Target, a DUF6156 family protein from Pseudacidovorax: MNESAQSGLRYFSSYSGRGLPLRLVGELPPEAIAHRNTCFRASYDEAGRPLCIEKLVYGAVEMRYDYRWAADGALAGVTVSEEGEAPRELVLG

Starting antibody Fv, numbered sequentially along each chain: VH: QVQLQQWGAGLLKPSETLSLTCGVYGESLGGSYWSWVRQPPGKRLEWIGEIFPGVPAYYHPSLKSRVTISLDMSKNQFSLNLTSVTAADTAVYFCARSPMTIEGGFDPWGQGTLVTVSS VL: DIQMTQSPSFVSASVGDRVTITCRASQGSINYVAWYQQKPGKAPKLVIYATDKLQSGVPSRFSGSGSGTEFTLTISSLQPEDFATYYCQHLDGYYSFGQGTKLEIK

The two are predicted to dock like this:
Amino acid sequence: MNESAQSGLRYFSSYSGRGLPLRLVGELPPEAIAHRNTCFRASYDEAGRPLCIEKLVYGAVEMRYDYRWAADGALAGVTVSEEGEAPRELVLG
Amino acid sequence: QVQLQQWGAGLLKPSETLSLTCGVYGESLGGSYWSWVRQPPGKRLEWIGEIFPGVPAYYHPSLKSRVTISLDMSKNQFSLNLTSVTAADTAVYFCARSPMTIEGGFDPWGQGTLVTVSS
Amino acid sequence: DIQMTQSPSFVSASVGDRVTITCRASQGSINYVAWYQQKPGKAPKLVIYATDKLQSGVPSRFSGSGSGTEFTLTISSLQPEDFATYYCQHLDGYYSFGQGTKLEIK
Repeated sequence: MNESAQSGLRYFSSYSGRGLPLRLVGELPPEAIAHRNTCFRASYDEAGRPLCIEKLVYGAVEMRYDYRWAADGALAGVTVSEEGEAPRELVLG
Repeated sequence: QVQLQQWGAGLLKPSETLSLTCGVYGESLGGSYWSWVRQPPGKRLEWIGEIFPGVPAYYHPSLKSRVTISLDMSKNQFSLNLTSVTAADTAVYFCARSPMTIEGGFDPWGQGTLVTVSS
Repeated sequence: DIQMTQSPSFVSASVGDRVTITCRASQGSINYVAWYQQKPGKAPKLVIYATDKLQSGVPSRFSGSGSGTEFTLTISSLQPEDFATYYCQHLDGYYSFGQGTKLEIK
């Protein structure tokens, strides 16, 4: 929500899975993060659109999704980065 | 305050194409999911499909072969086409903003359009 | 896909009564449900999201709970304006709705 939402980092236990943008679920309080092997870390713009989503495994970034937004608010593209792989553009569709 | 208003023809003959449009006011289409949902008389709500700007629409499998959802960013509108209608497609059709996660819900909704397909 | 089954299908109750409506998933554990109120001739109105979160502008007499396969909507003190049909909804997959519970006020 805009009034209570911040451009800070939010953590989630998983995602609901079909297509992009990823739909993160199970928001975690800070104290719960240390207990988990896997979680998702995300940043959002003021409109609540994701800018970056990272999958963390044992505290290390395993995957990073960088979202780009067109001026009209449409999703313009997503770049995925994996450890040991060249960054690539995801096919939206 | 975000408001959805919808329009389109409400009386169809079998085999025609249902065509409805939803206008979104007070918010840009960008950054949100937009759905069509229908409700046959006296029955439960049935989700038809959704679209996110910049991404191809996603449809319920039972309707996928007949349905197209599209959007016009310049008019801030999205639309529903359902081809080859029969009496079974008679329903009130609603547009709605879909939630960003499974932790949300559909809000707001359009006012609804009764579509009757003659038998 | 997961189907949602509501019980009861119909409730007749008096102003001030506590009413509980149950929604069951057909299989598996689901994480969250939403609840909607629909009055005749109107679009549904979101009442509860994320199983137990009250939507803005909805009276606090409404509450939700549940986990796994069983979820409930409770109205703690029924008011005349609560006459409506109530639907639960599972939000993973194809957004399946329950068949509805019609609530009438005596």

All structures and effects on binding described here come from computational prediction, not from laboratory tests.

## Variant 1: light position 92

Engineered into the starting design, L:D92G is predicted to loosen binding (H: and L: mark the antibody's heavy and light chains, and unprefixed residues are the target's). L:Asp92, in CDR-L3, only grazes Ser16, and the glycine variant has no reliable pose. So faint a contact does not explain the loss, though glycine may make the loop more flexible. The starting design remains the baseline.

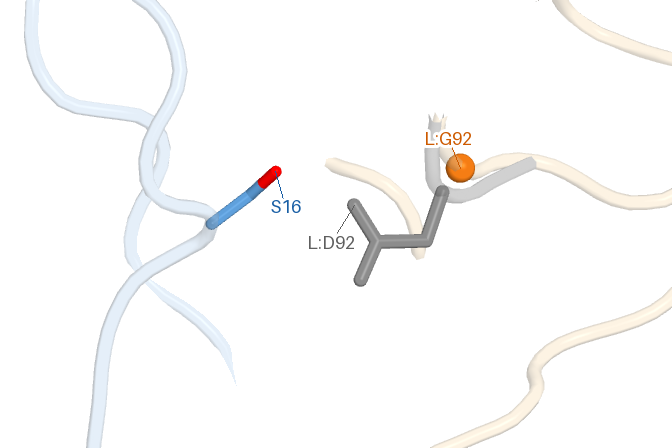
L:D92G beside Ser16, with the old side chain in gray, the new one in orange and target residues in blue. Each close-up shows one of several predicted models, with close polar atoms joined by dashes; the description keeps to bonds found in a majority of the models.

## Variant 2: heavy positions 33, 53 and 101

In silico, H:Y33H/H:P53Q/H:T101L should lower affinity. In the baseline, H:Tyr33 of CDR-H1 lies against Pro21 and Arg23, hydrogen bonding to the backbone of the former and to the latter. H:Pro53 of CDR-H2 rests on Ala74 and shares a backbone hydrogen bond with Leu75, while H:Thr101 of CDR-H3 touches Leu24 and Val25. The variant cannot be placed with confidence, so the blame cannot be divided, and the set is dropped.

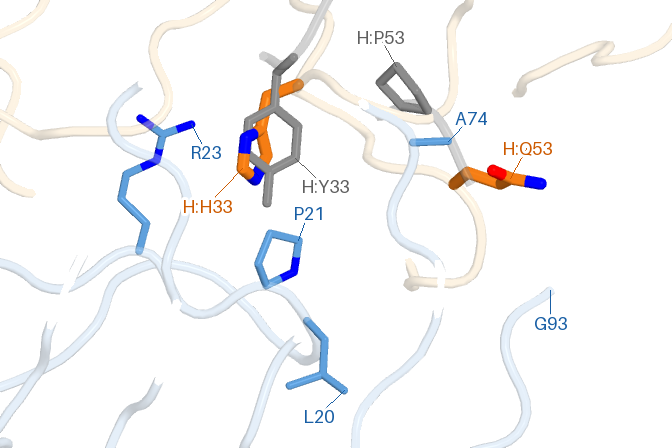
H:Y33H and H:P53Q with Leu20, Pro21, Arg23, Ala74 and Gly93.

## Variant 3: heavy positions 31, 50 and 102

H:G31Y/H:E50W/H:I102W greatly weakens predicted binding. Large aromatics replace H:Gly31, whose backbone hydrogen bonds to that of Gly73; H:Glu50, which forms a salt bridge with Arg23; and H:Ile102, which sits against Ser16. No dependable pose emerges. Crowding and the loss of the charge facing Arg23 are both plausible causes, and the baseline stands.

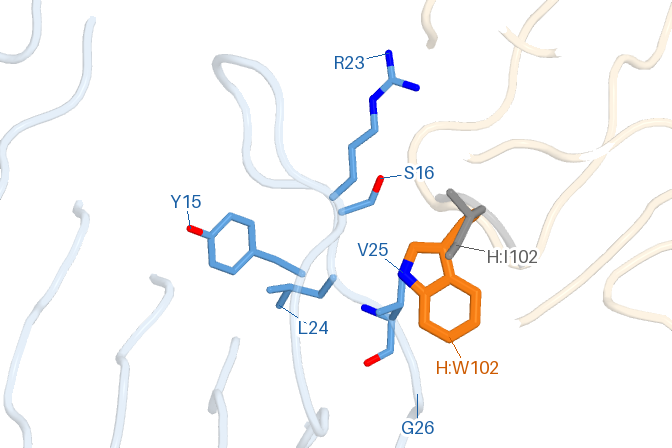
H:I102W laid onto the baseline pose, near Tyr15, Ser16 and Arg23 to Gly26.

## Variant 4: heavy positions 56 and 99

With H:P56K/H:P99T, binding is expected to increase relative to the baseline. H:Pro56, in CDR-H2, leans on Leu92 and Gly93 at the target's C-terminal end. Lysine keeps the Gly93 contact and makes a backbone-to-backbone hydrogen bond with Leu92, possibly because it has the amide hydrogen that proline lacks. In CDR-H3, H:Thr99 only brushes Arg23, as the proline did, but its neighbor H:Met100 now settles against Pro21, Arg49 and Pro50. H:Tyr33 gives up its hydrogen bond to Arg23.

Removing the prolines may let both loops fit more closely, although neither substitution is tested alone. The pair becomes the new baseline.

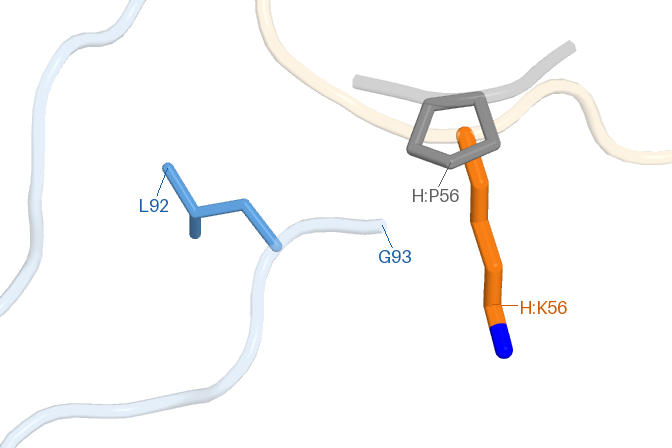
H:P56K with Leu92 and Gly93.

## Variant 5: heavy position 52

Relative to the baseline, H:F52P probably binds far worse. H:Phe52, in CDR-H2, covers a hydrophobic patch made of Pro21, Trp69 and Leu75. With proline there, the complex has no trustworthy model. The small ring is unlikely to fill the space of a phenyl group, and it may also bend the loop. Phenylalanine stays.

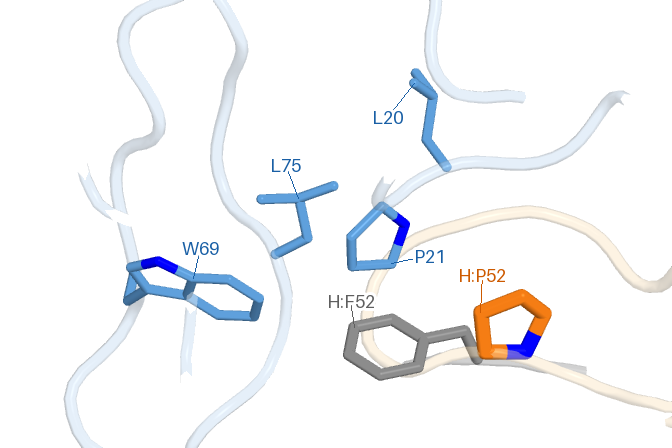
H:F52P laid onto the baseline pose, facing Leu20, Pro21, Trp69 and Leu75.

## Variant 6: heavy position 98, light positions 92 and 95

Against the baseline, H:S98D/L:D92G/L:Y95F raises predicted affinity. H:Ser98, in CDR-H3, hardly reaches Arg23, whereas aspartate forms a salt bridge with it. L:Phe95 lacks the hydroxyl of L:Tyr95 and loses the hydrogen bond to the same arginine. L:Asp92, which hydrogen bonds to Ser16 in this baseline, gives way to a glycine that only skims it. H:Tyr33 also gains contact with Leu20.

Arg23 thus trades a neutral partner for a charged one, which may outweigh the lost hydrogen bonds, though no variant isolates that effect. L:D92G was unfavorable alone in the starting design, so its effect either depends on context or is masked here. All three substitutions carry forward.

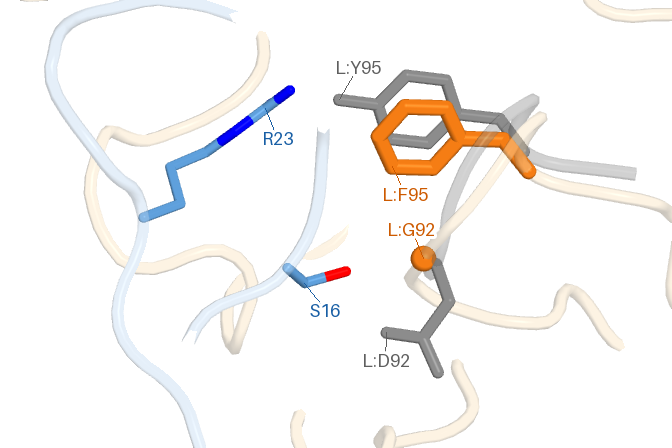
L:Y95F and L:D92G with Ser16 and Arg23.

## Variant 7: heavy position 102

Introduced into the baseline, H:I102V is predicted to leave binding about the same. H:Ile102 contacts Ser16 and Val25, while the shorter valine meets Phe12 instead. One modest contact seems to compensate for the other, suggesting some latitude for a branched aliphatic residue in this part of CDR-H3. With no clear gain, isoleucine is kept.

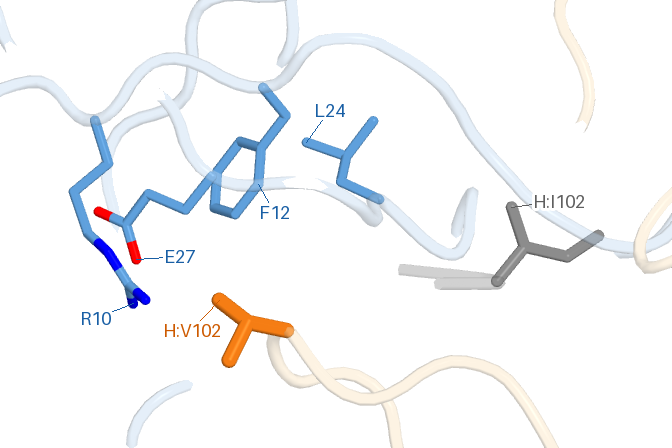
H:I102V, with the old binder laid onto the new pose, near Arg10, Phe12, Leu24 and Glu27.

## Variant 8: heavy position 54

In silico, H:G54E should lower affinity sharply. H:Gly54, in CDR-H2, makes only glancing contact with Ala74, Leu75 and Leu92, and the glutamate variant finds no convincing pose. There may be no room for a side chain beside these nonpolar residues, or the turn may need backbone angles that suit glycine. The baseline is unchanged.

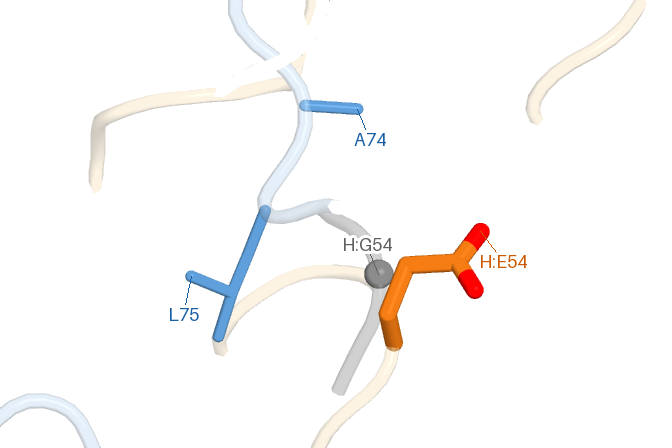
H:G54E beside Ala74 and Leu75.

## Variant 9: heavy position 53, light position 94

H:P53I/L:Y94R markedly weakens modelled binding. H:Pro53 provides the contact with Ala74 and the backbone bond to Leu75, and L:Tyr94, in CDR-L3, hydrogen bonds to Arg18. The variant's placement is uncertain. Isoleucine could reshape CDR-H2, and the new arginine could be repelled by Arg18, but the two effects cannot be separated. Neither substitution is retained.

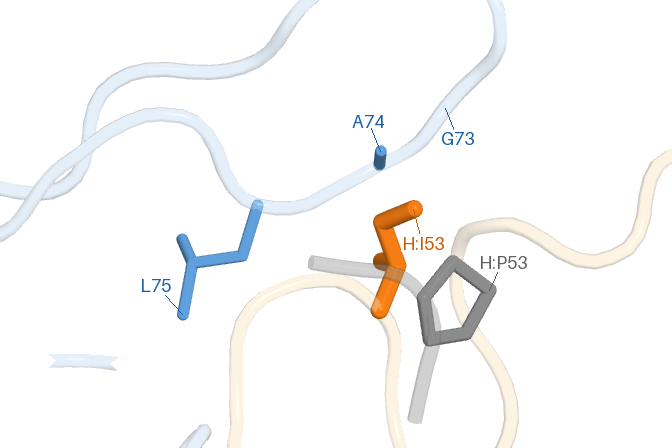
H:P53I laid onto the baseline pose, next to Gly73, Ala74 and Leu75.

## Variant 10: heavy position 53

With H:P53Y, binding is expected to fall far below the baseline. The proline's fit against Ala74 and Leu75 gives way to a complex with no reliable pose, and this time the position changes alone. Since the variants carrying glutamine and isoleucine also lose ground, the likely requirement is proline itself, a compact ring that holds the backbone in position to bond with Leu75. It stays.

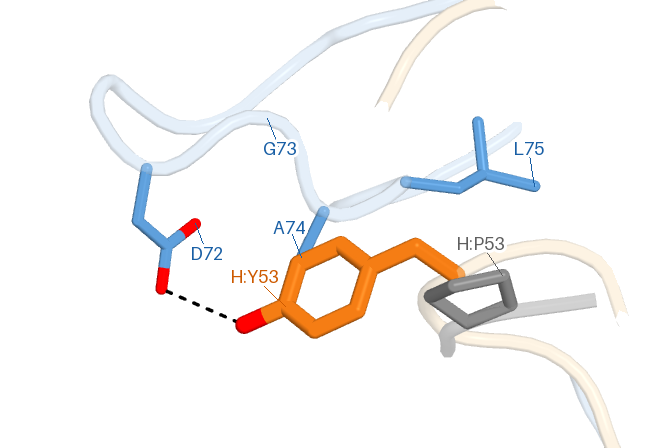
H:P53Y with Asp72, Gly73, Ala74 and Leu75.

## Variant 11: heavy position 58

Relative to the baseline, H:Y58D probably binds far better. H:Tyr58, in CDR-H2, simply lies against Arg18, whereas aspartate forms a salt bridge with it. Other contacts shift too: H:Val55 reaches Leu92, and H:Glu103 gains contact with Phe12 and a hydrogen bond to the Glu27 backbone, while H:Tyr33 no longer presses on Leu20.

The gain belongs to this one substitution. Arg18, like Arg23, appears to prefer a carboxylate partner, and the smaller side chain may let the whole Fv seat differently. This variant becomes the baseline.

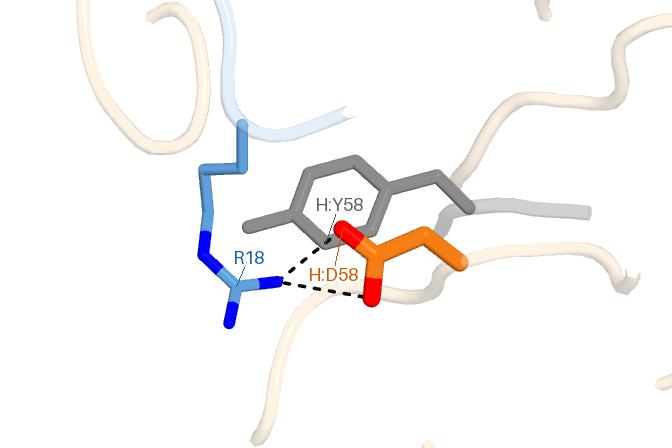
H:Y58D with Arg18.

## Variant 12: heavy position 33, light position 91

Against the baseline, H:Y33S/L:L91I greatly lowers predicted affinity. H:Tyr33 hydrogen bonds to the backbone of Gly19, Leu20 and Pro21 and lies against Pro21 and Arg23, but serine holds no persistent contact. In CDR-L3, the backbone bond from L:Leu91 to Gly17 is replaced by one from L:Ile91 to Ser16, and the isoleucine touches Arg23.

The interface rearranges around them. H:Ile102 meets Phe12, the L:Gly93 backbone bonds to Arg18, and L:Phe95 meets Arg23. Meanwhile H:Glu50 loses its salt bridge to Arg23, H:Met100 leaves Pro50, and H:Glu103 leaves Phe12. The new contacts apparently cannot replace the tyrosine's network and the salt bridge, and the pair is discarded.

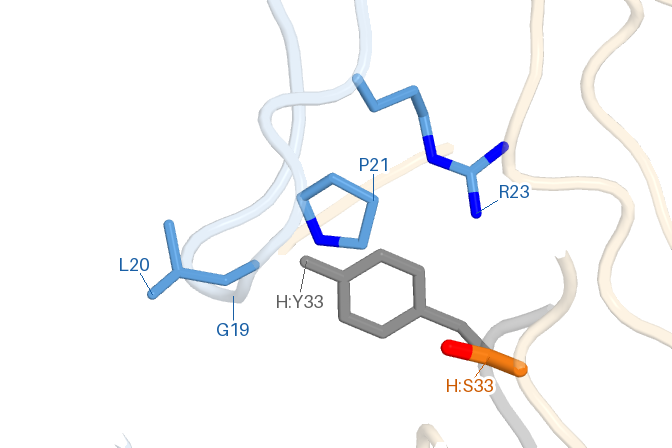
H:Y33S with Gly19, Leu20, Pro21 and Arg23.

## Variant 13: heavy positions 33, 52 and 103

Engineered into the baseline, H:Y33W/H:F52M/H:E103G is predicted to loosen binding severely. Tryptophan lacks the hydroxyl that H:Tyr33 offers the Gly19 to Pro21 backbone, and methionine removes the flat ring over Pro21, Trp69 and Leu75. Glycine strips away the side chain of H:Glu103, which touches Phe12, Val25 and Glu27 and bonds to the backbone of Gly26 and Glu27. Any relief of repulsion from Glu27 seems insufficient. No credible pose remains to show which change matters most, and the baseline holds.

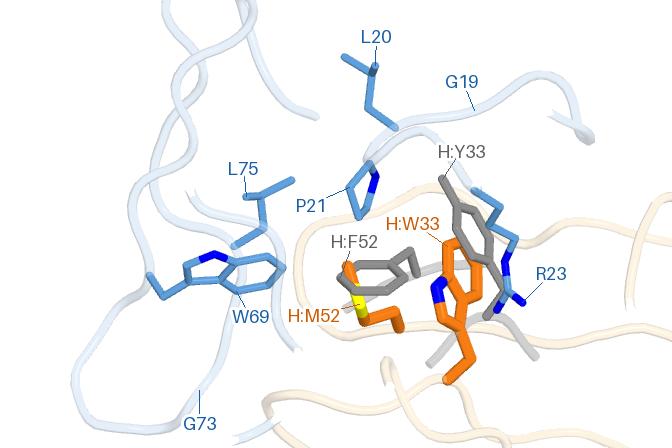
H:Y33W and H:F52M near Gly19 to Pro21, Arg23, Trp69 and Leu75.

## Variant 14: heavy positions 52, 55 and 103

In silico, H:F52L/H:V55I/H:E103G should reduce affinity greatly. Leucine keeps position 52 hydrophobic but offers less surface to Pro21, Trp69 and Leu75. Isoleucine adds bulk where H:Val55 meets Leu75 and Leu92, and the H:Glu103 side chain is again removed. The pose is unresolved and the set is dropped. Proline, methionine and leucine at 52 all accompany large losses, consistent with a need for the aromatic ring, but only proline is tested alone.

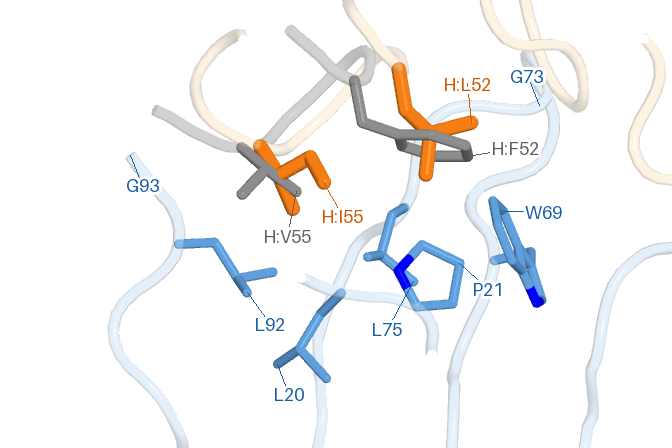
H:F52L and H:V55I near Pro21, Trp69, Leu75 and Leu92.

## Variant 15: heavy position 33

H:Y33S strongly weakens predicted binding. The variant has no dependable pose, so serine does harm even without L:L91I. It keeps a hydroxyl but is presumably too short to reach the Gly19 to Pro21 backbone or to cover Pro21 and Arg23. Together with the histidine and tryptophan variants, this suggests that the site needs both the ring and the hydroxyl at its tip. Tyrosine remains.

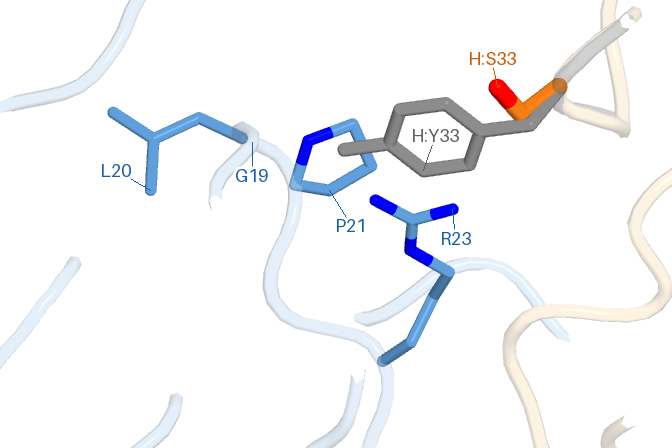
H:Y33S laid onto the baseline pose, facing Gly19, Leu20, Pro21 and Arg23.

## Variant 16: heavy position 53, light positions 32 and 95

With H:P53S/L:Y32Q/L:F95V, binding is expected to drop steeply. L:Tyr32, in CDR-L1, hydrogen bonds to Ser13 and spreads across Ser13, Ser14, Val25 and Gly26, a surface glutamine is unlikely to cover as well. Valine shrinks the side chain that L:Phe95 sets against Gly17, and serine removes the proline ring beside Ala74. The variant cannot be placed reliably, and any of the three could be responsible. None is kept.

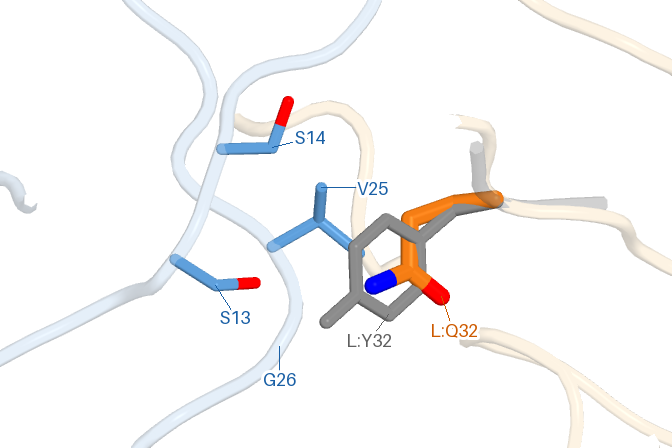
L:Y32Q laid onto the baseline pose, with Ser13, Ser14, Val25 and Gly26.

## Variant 17: heavy positions 54 and 55, light position 32

Relative to the baseline, H:G54H/H:V55Y/L:Y32Q probably binds much worse. H:Gly54 passes lightly over Ala74, Leu75, Leu92 and Gly93, and H:Val55 nestles against the two leucines. Rings at both positions may overfill this space, in line with the glutamate result at 54. The L:Tyr32 ring facing Ser13 and Val25 is removed too, so the cause is ambiguous. With no firm pose, the variant is set aside.

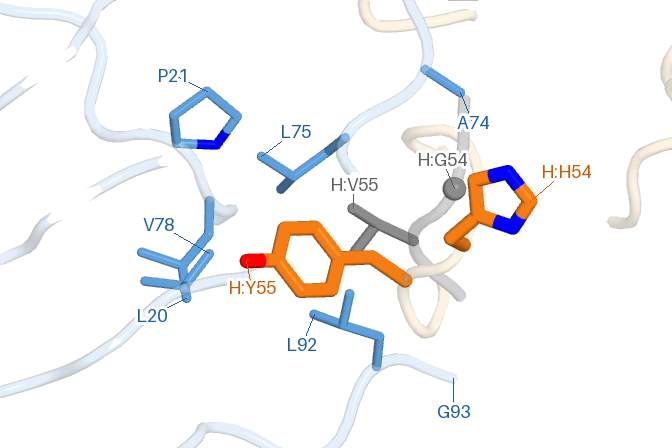
H:V55Y and H:G54H near Ala74, Leu75, Val78, Leu92 and Gly93.

## Variant 18: heavy position 31, light positions 32 and 91

Against the baseline, H:G31E/L:Y32D/L:L91A lowers predicted affinity by a wide margin. H:Gly31 and L:Leu91 make backbone hydrogen bonds to Gly73 and Gly17, respectively, and new side chains could disturb that geometry. Aspartate at light position 32 gives up the tyrosine's broad contact with Ser13, Ser14, Val25 and Gly26. No reliable pose is found. Unlike the aspartates at heavy positions 58 and 98, neither new acid replaces a residue in contact with an arginine. The baseline stands.

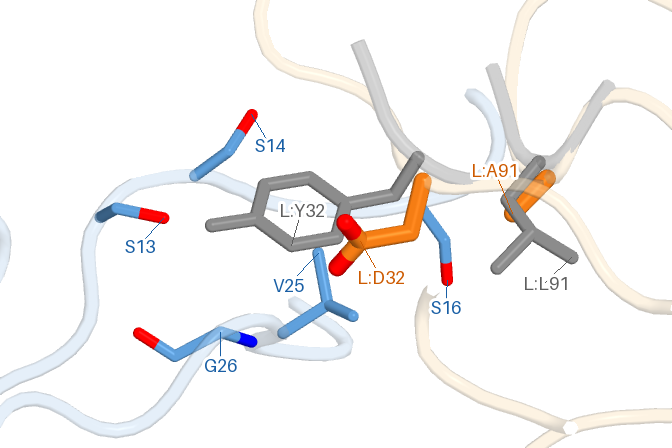
L:Y32D and L:L91A laid onto the baseline pose, with Ser13, Ser14, Ser16, Val25 and Gly26.

## The resulting design

The best design overall is variant 11, which carries H:P56K/H:Y58D/H:S98D/H:P99T/L:D92G/L:Y95F. It is predicted to bind far better than the starting Fv, and its interface is modelled with confidence.

Final sequence: VH: QVQLQQWGAGLLKPSETLSLTCGVYGESLGGSYWSWVRQPPGKRLEWIGEIFPGVKADYHPSLKSRVTISLDMSKNQFSLNLTSVTAADTAVYFCARDTMTIEGGFDPWGQGTLVTVSS VL: DIQMTQSPSFVSASVGDRVTITCRASQGSINYVAWYQQKPGKAPKLVIYATDKLQSGVPSRFSGSGSGTEFTLTISSLQPEDFATYYCQHLGGYFSFGQGTKLEIK

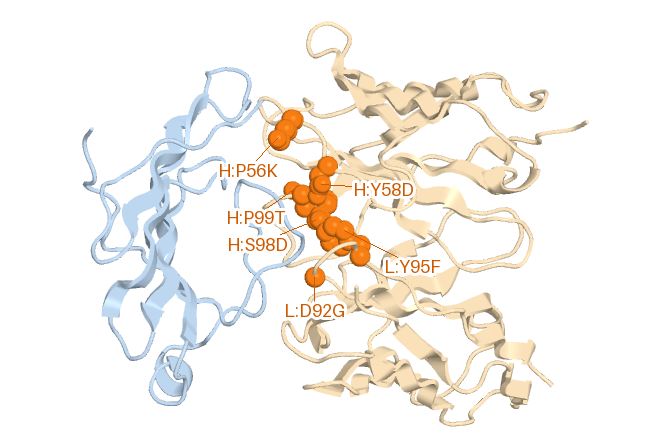
The whole final complex, with the target in pale blue, the binder in pale orange and the side chains that differ from the start as orange spheres.

## What the target asks of a binder

The predictions favor acidic side chains facing the target's interface arginines: H:Asp58 for Arg18, and H:Glu50 with H:Asp98 for Arg23. The evidence is clearest for H:Asp58, the only improvement made by a single substitution.

They also favor aromatic anchors. H:Tyr33 supplies a ring and a hydroxyl to the loop from Gly19 to Arg23, and H:Phe52 covers Pro21, Trp69 and Leu75. L:Tyr32 over Ser13 to Ser14 and Val25 to Gly26, and H:Glu103 along Val25 to Glu27, also look worth keeping, although they are only changed in combinations.

In CDR-H2, the models prefer compact residues against Ala74, Leu75 and Leu92: H:Pro53, H:Gly54 and, less certainly, H:Val55. Backbone hydrogen bonds from H:Gly31, H:Pro53, H:Lys56 and L:Leu91 help position the loops, and H:Met100 adds contact with Pro21, Arg23 and Pro50. Replacing the prolines at heavy positions 56 and 99 is favored as a pair, and heavy position 102 accepts isoleucine or valine.

The predictions argue against shrinking or swapping the aromatic anchors, replacing H:Pro53, and adding side chains at H:Gly54. More tentatively, they disfavor bulk at H:Gly31, a positive charge facing Arg18, and acids placed where no basic partner awaits them.